# Nanobody design against a DUF3291 domain-containing protein

The target is a DUF3291 domain-containing protein from Stappiaceae.

Target sequence: MARYHVSVTGLRLKSWFHVVLFWRHAMPSYNQAREAEGNVLTDVLKREGVHHTLTVWESETAMKRFLYRGAHRKAIKTFPRIATGTTWSYGSDEIPSWPEALAQLEKHGRTYTAPG

Starting nanobody, numbered sequentially along the chain: QVQLVESGGGVVQTGDSLMLSCTVSGHSFSSSVAGWFRQTPRKQREFVAAINHNGRATIYGNSVKGRFTVSRDNAKNMVYLRMNSLKPEDTAVYFCAVTTLGFYSALYPDGYNYWGQGTQVTVSS

All structures here are computed, and the effect of each replacement is inferred from those models rather than measured.

## The CDR loops around target R34 and L41

Step 1 combines S31W, A57Y and F103W in the nanobody, and predicted affinity falls sharply. Originally, the S31 backbone in CDR1 hydrogen-bonds to target R34, A57 in CDR2 grazes target V40, L41 and I95, and F103 in CDR3 rests against target L41. The variant cannot be docked reliably. Added bulk may be the trouble, but no single replacement can be blamed.

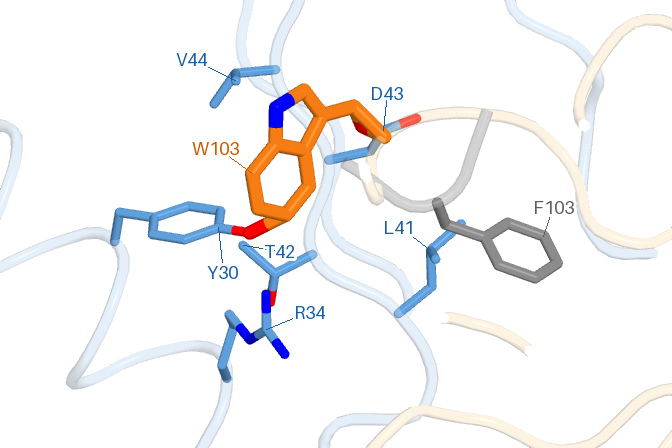
F103W near target R34, L41, D43 and V44, with the old side chain gray, the new one orange and target residues blue. Here and below, any dashes link polar atoms that lie close in one sampled model; the text counts only contacts that most of the models share.

Step 2, L101K in CDR3, is favored by the calculation. Neither leucine nor lysine keeps a steady contact with the target, so the contacts do not explain the gain. This variant becomes the template, the best design so far and the basis for further replacements.

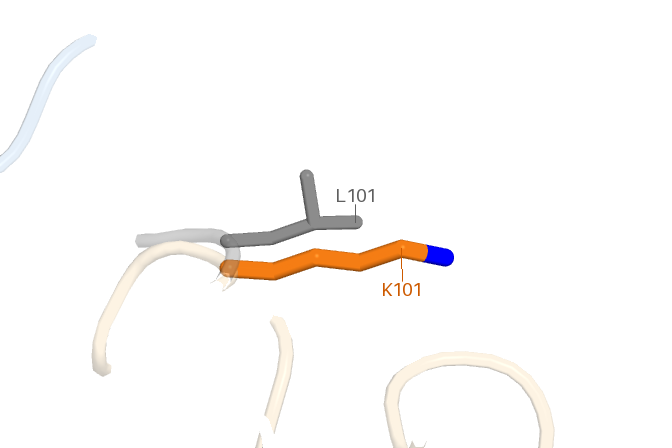
L101K, with no target residue close enough to draw.

Step 3 tries F103Y, which comes out far behind in the prediction. Phenylalanine offers a nonpolar ring to target L41, and tyrosine adds only a hydroxyl. Yet the model finds no dependable placement on this template, leaving the cause unclear.

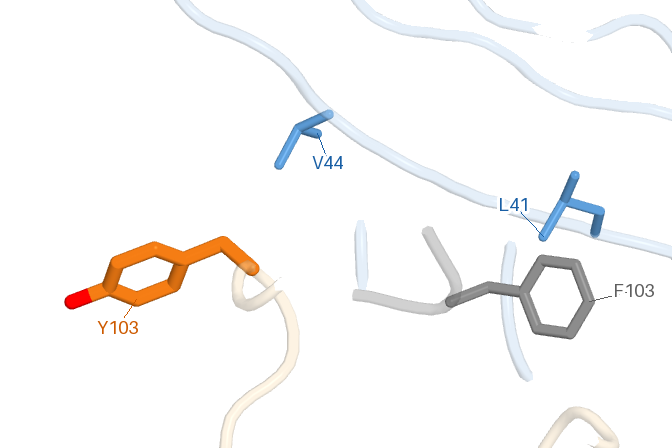
F103Y laid onto the earlier design's pose, beside target L41 and V44.

## CDR2 and the site around target W98

In step 4, H53Y, R56V and Y104F together are strongly disfavored by the calculation. In the template's CDR2, H53 lies against target R34 and hydrogen-bonds to it, while R56 hydrogen-bonds to the target N39 backbone, leans on target V40 and forms a salt bridge with target E58. Y104 in CDR3 touches target L41, S97 and W98 and hydrogen-bonds to the target P96 backbone. The variant has no trustworthy pose, perhaps because valine lacks arginine's charge and phenylalanine lacks tyrosine's hydroxyl.

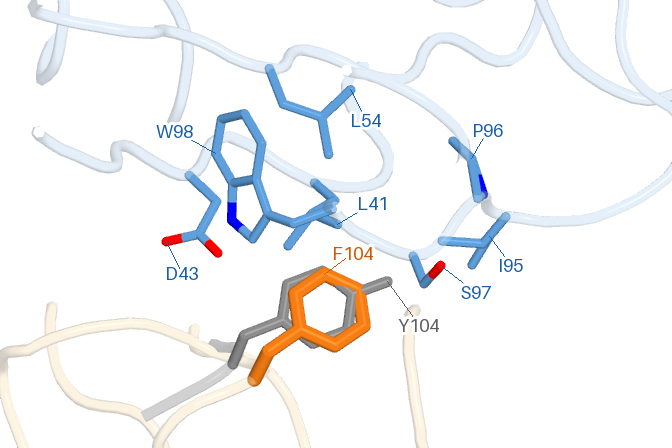
Y104F among target L41, D43, P96, S97 and W98.

Step 5 pairs R56S with Y104F, and predicted affinity again drops steeply. No reliable complex emerges even with H53 intact. Serine is polar, but it is uncharged and probably too short to reach target E58. Its effect cannot be separated from that of the missing hydroxyl at 104.

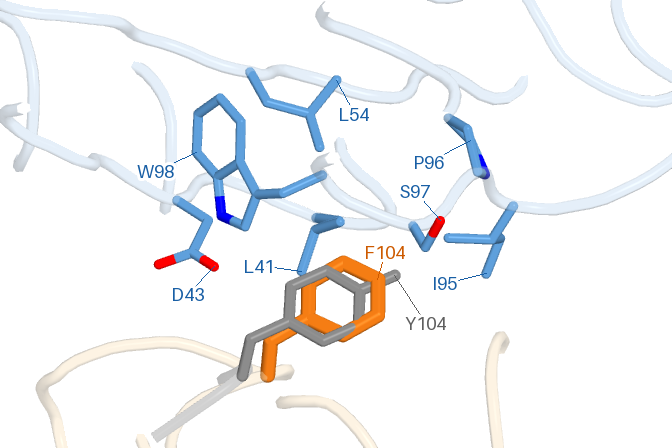
Y104F with target L41, P96, S97 and W98 nearby.

With S32L, H53N and Y112I in step 6, predicted affinity rises. L32 in CDR1 brushes target R34, where serine had no steady contact. N53 still lies against that arginine but lacks histidine's hydrogen bonds, and position 112 in CDR3 makes no steady contact either way. Meanwhile, Y104 gains packing and a backbone hydrogen bond with target D43, suggesting that the nanobody settles a little differently. No replacement can be credited individually, and all three enter the template.

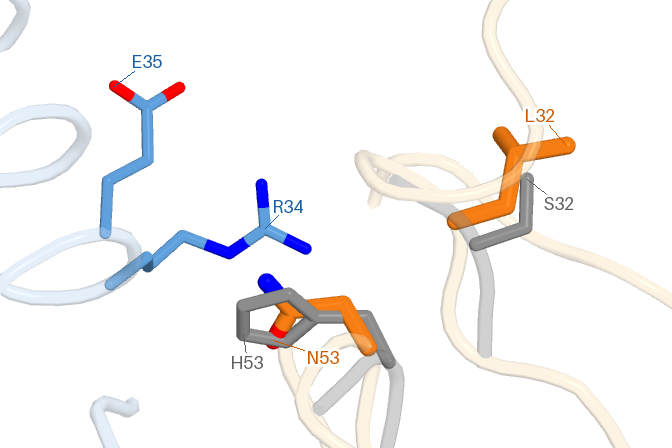
H53N and S32L beside target R34 and E35.

## The target's N39–D43 stretch and the nanobody's periphery

Step 7, N54V with F103Y, comes out behind in the prediction. N54 in CDR2 hydrogen-bonds to the target N39 backbone, whereas valine has no polar group for this and only skims target R34, N39 and V40. Y103 keeps the contact with target L41 and adds packing and a backbone hydrogen bond with target D43. A57 moves against target L41 as Y104 leaves it. Losing the asparagine's bond is a plausible cost, though this step does not isolate it.

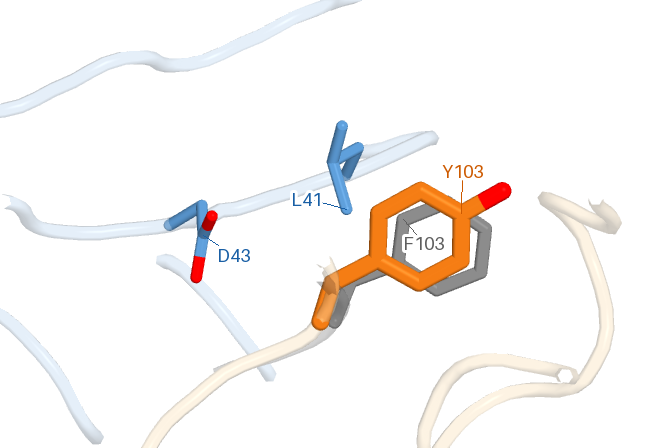
F103Y next to target L41 and D43.

Step 8 makes S28G in CDR1, and predicted affinity holds about level. Neither residue steadily touches the target, which fits the lack of effect. The template keeps serine.

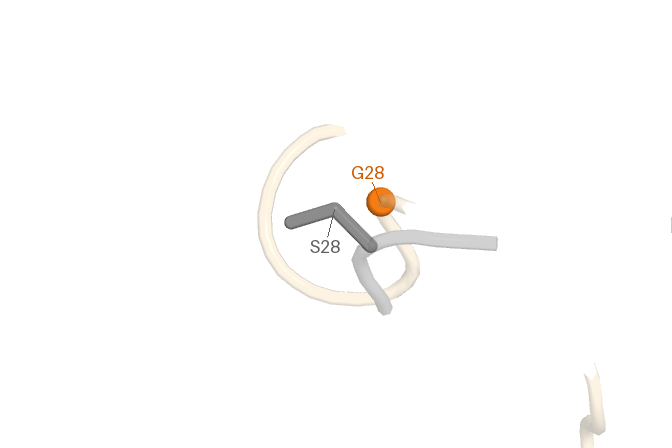
S28G, with no target residue within drawing range.

R56Q, in step 9, is heavily disfavored by the calculation. Arginine's contacts with target N39, V40 and E58 give way to a complex the model cannot place with confidence. Glutamine can donate hydrogen bonds but is shorter and neutral, so this lone replacement suggests that arginine's reach, charge or both matter.

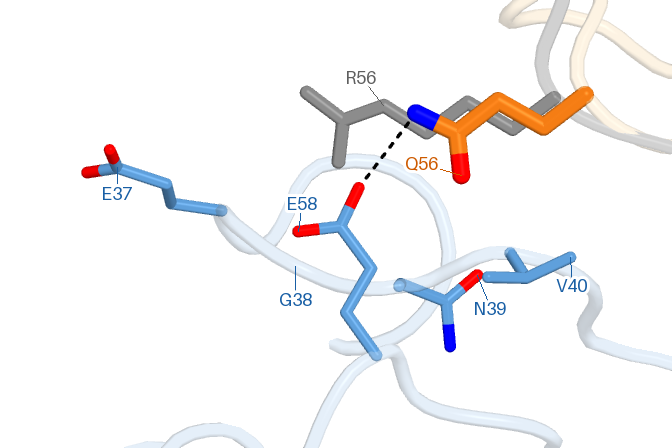
R56Q near target N39, V40 and E58.

Step 10 combines F103W and Y104G, and the pair lands far behind in the prediction. W103 touches target D43 as well as L41, and A57 gains contact with target L41. Glycine keeps the backbone hydrogen bond to target D43 but loses tyrosine's packing with target L41, D43 and W98 and its bond to target P96. N53 also parts from target R34. The larger ring at 103 apparently cannot make up for these losses, and may contribute to them.

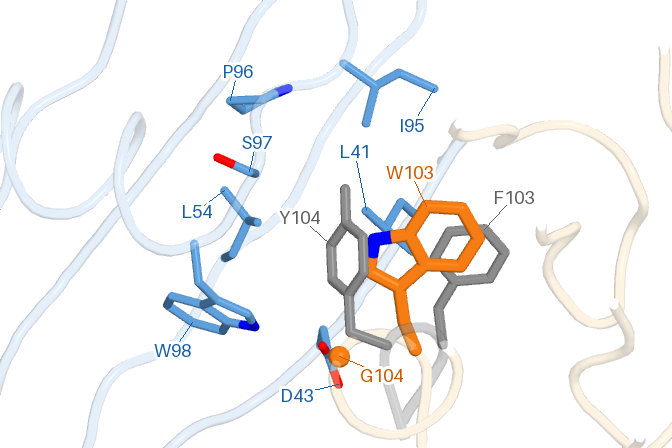
Y104G and F103W among target L41, D43, P96 and W98.

Predicted affinity falls a long way with N54F in step 11. The ring lies against target E35 in place of asparagine's hydrogen bond to the target N39 backbone, and R56 loses its salt bridge with target E58. A bulky nonpolar group here seems to unsettle the neighboring polar contacts as well.

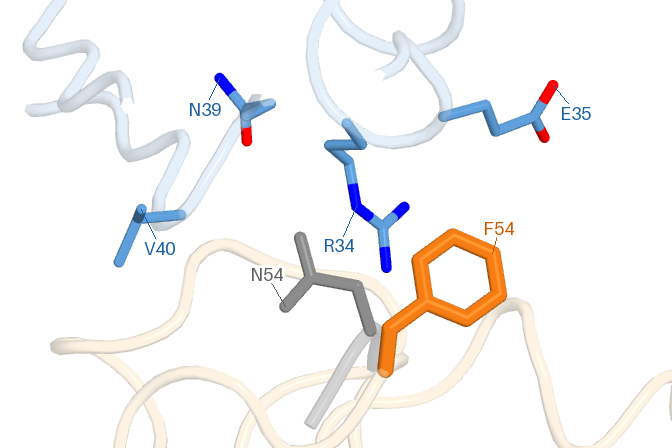
N54F near target R34, E35, N39 and V40.

## CDR3 and its surroundings

Step 12, L107Q in CDR3, leaves the prediction essentially unchanged. Neither side chain has a steady partner on the target, and the template keeps leucine.

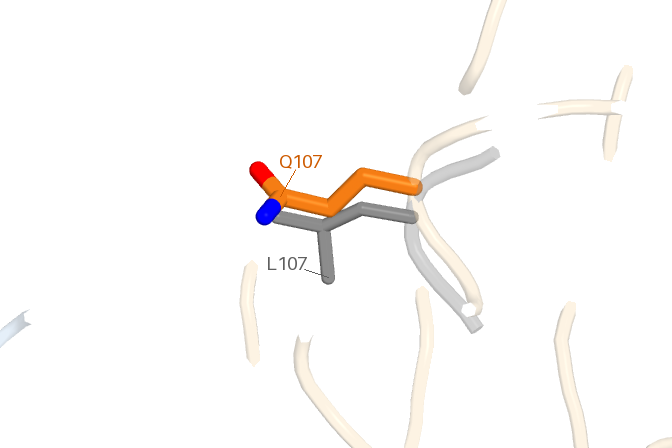
L107Q, with no target residue near enough to show.

Step 13 applies F103Y alone to the current template, and it comes out about even. Y103 keeps the packing with target L41 and adds a backbone hydrogen bond to target D43, while Y104 loses touch with target L41. Phenylalanine stays. The contrast with step 3 suggests that tolerance for tyrosine depends on the surrounding sequence. The result also points to N54V, alone or in combination, as the liability in step 7.

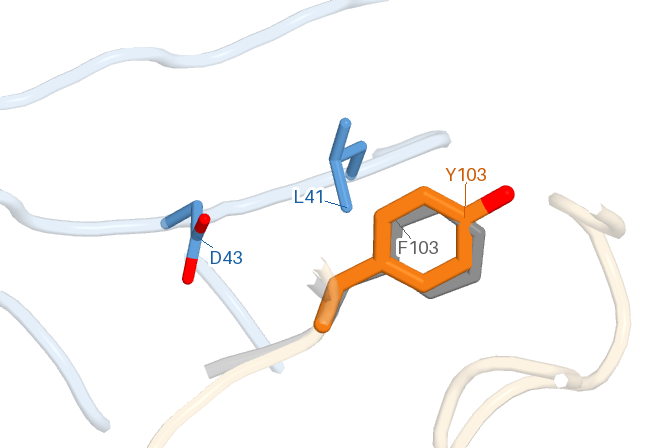
F103Y alongside target L41 and D43.

In step 14, N53M with Y104N is strongly disfavored. The template sets N53 against target R34 and Y104 against target L41, D43 and W98, but the variant yields no credible docking. Asparagine at 104 is probably too small both to cover this surface and to reach the target P96 backbone. Methionine's share is unknown.

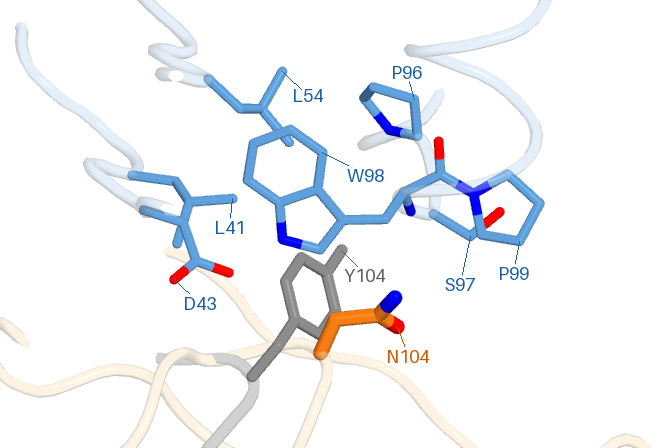
Y104N among target L41, D43, P96 and W98.

Step 15 joins V33T in CDR1 with L107Q and comes out ahead in the prediction. Valine's faint contact with target R34 disappears with threonine, position 107 still has no steady contact, and Y104 stops packing against target D43. Because L107Q alone was neutral, V33T or the pairing is the likely source of the gain, although the contacts do not show why. Both replacements enter the template.

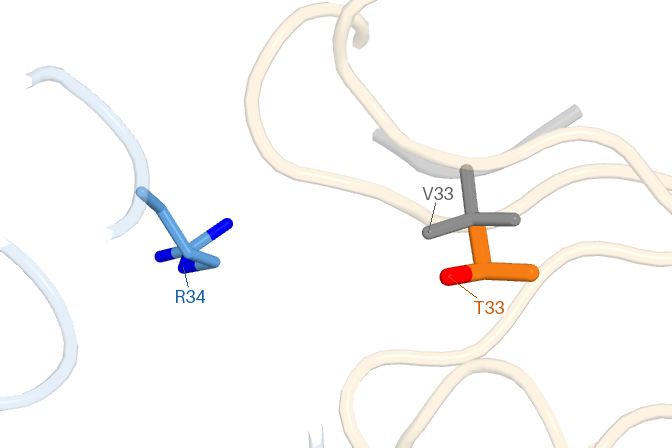
V33T near target R34.

With F103W and Y104F in step 16, predicted affinity drops markedly. W103 retains the contact with target L41 and the backbone hydrogen bond to target D43 that F103 now makes, and adds packing with that aspartate. F104 keeps its own backbone bond to target D43 and still rests on target S97 and W98, but the bond to the target P96 backbone is gone. This suggests that tyrosine's hydroxyl matters, though tryptophan may also carry a cost.

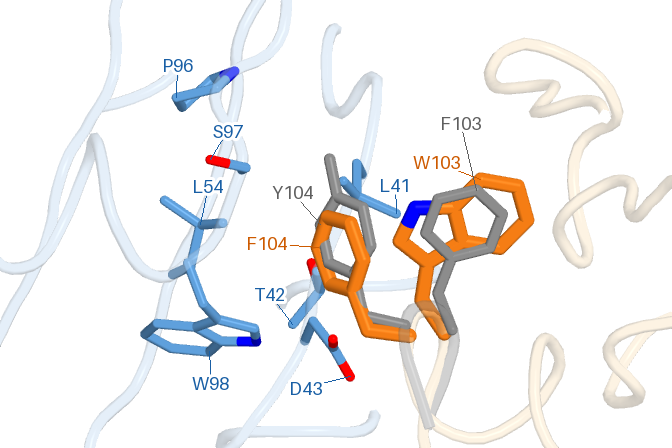
Y104F and F103W with target L41, D43, P96, S97 and W98.

Step 17 brings together N54Q, R56K and Y104V, which the calculation disfavors by a wide margin. The old side chains engage target N39, V40, E58 and P96–W98, while the variant has no dependable pose. Glutamine keeps an amide and lysine a positive charge, but both alter the geometry, and valine has neither ring nor hydroxyl. Their effects cannot be separated.

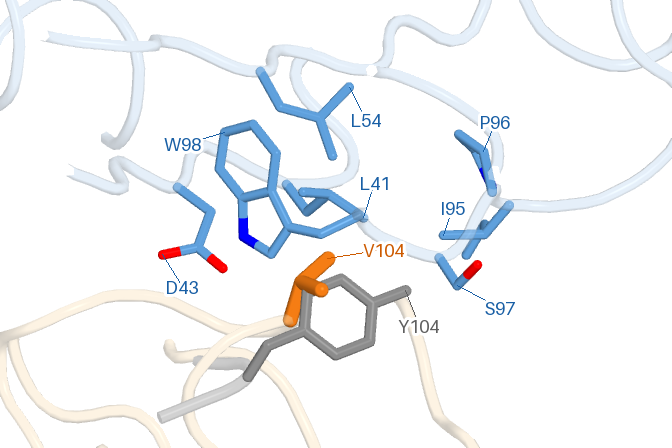
Y104V surrounded by target L41, D43, P96, S97 and W98.

## The interface as a whole

The best design is the template from step 15, carrying S32L, V33T, H53N, L101K, L107Q and Y112I. It comes out far ahead of the start in the prediction, with a confidently modelled interface.

Final sequence: QVQLVESGGGVVQTGDSLMLSCTVSGHSFSSLTAGWFRQTPRKQREFVAAINNNGRATIYGNSVKGRFTVSRDNAKNMVYLRMNSLKPEDTAVYFCAVTTKGFYSAQYPDGINYWGQGTQVTVSS

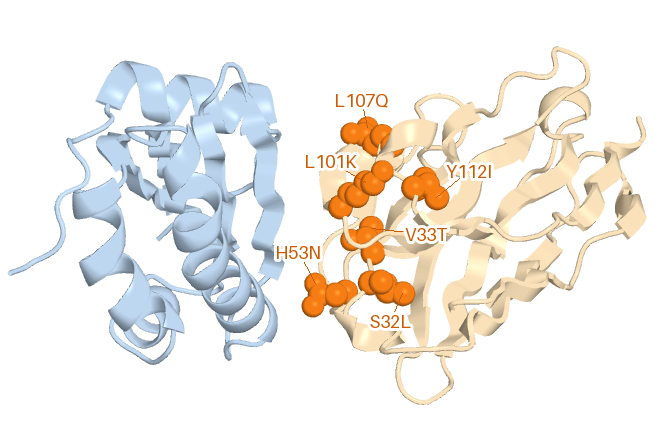
The final complex, with the target pale blue, the nanobody pale orange and side chains that differ from the start as orange spheres.

The predictions favor a polar CDR2 that hydrogen-bonds to the target's backbone, with N52 reaching target V40 and both N54 and R56 reaching target N39. Position 54 appears to need a small polar side chain. Position 56 appears to need arginine, which also lies on target V40 and pairs with target E58.

N52, A57 and F103 cover target L41, and the backbones of F103 and Y104 hydrogen-bond to target D43. Phenylalanine is the safest choice at 103, with tyrosine tolerated in only one of the backgrounds tried. At 104 the predictions favor tyrosine, which packs with target S97 and W98 and bonds to the target P96 backbone. In CDR1, the S31 backbone holds target R34.

The changes to avoid are nonpolar residues at 54 and loss of R56. Every variant lacking Y104 or carrying W103 also fares much worse in the prediction, though always alongside other replacements. The predicted gains come from positions outside these core contacts, with the core residues left intact.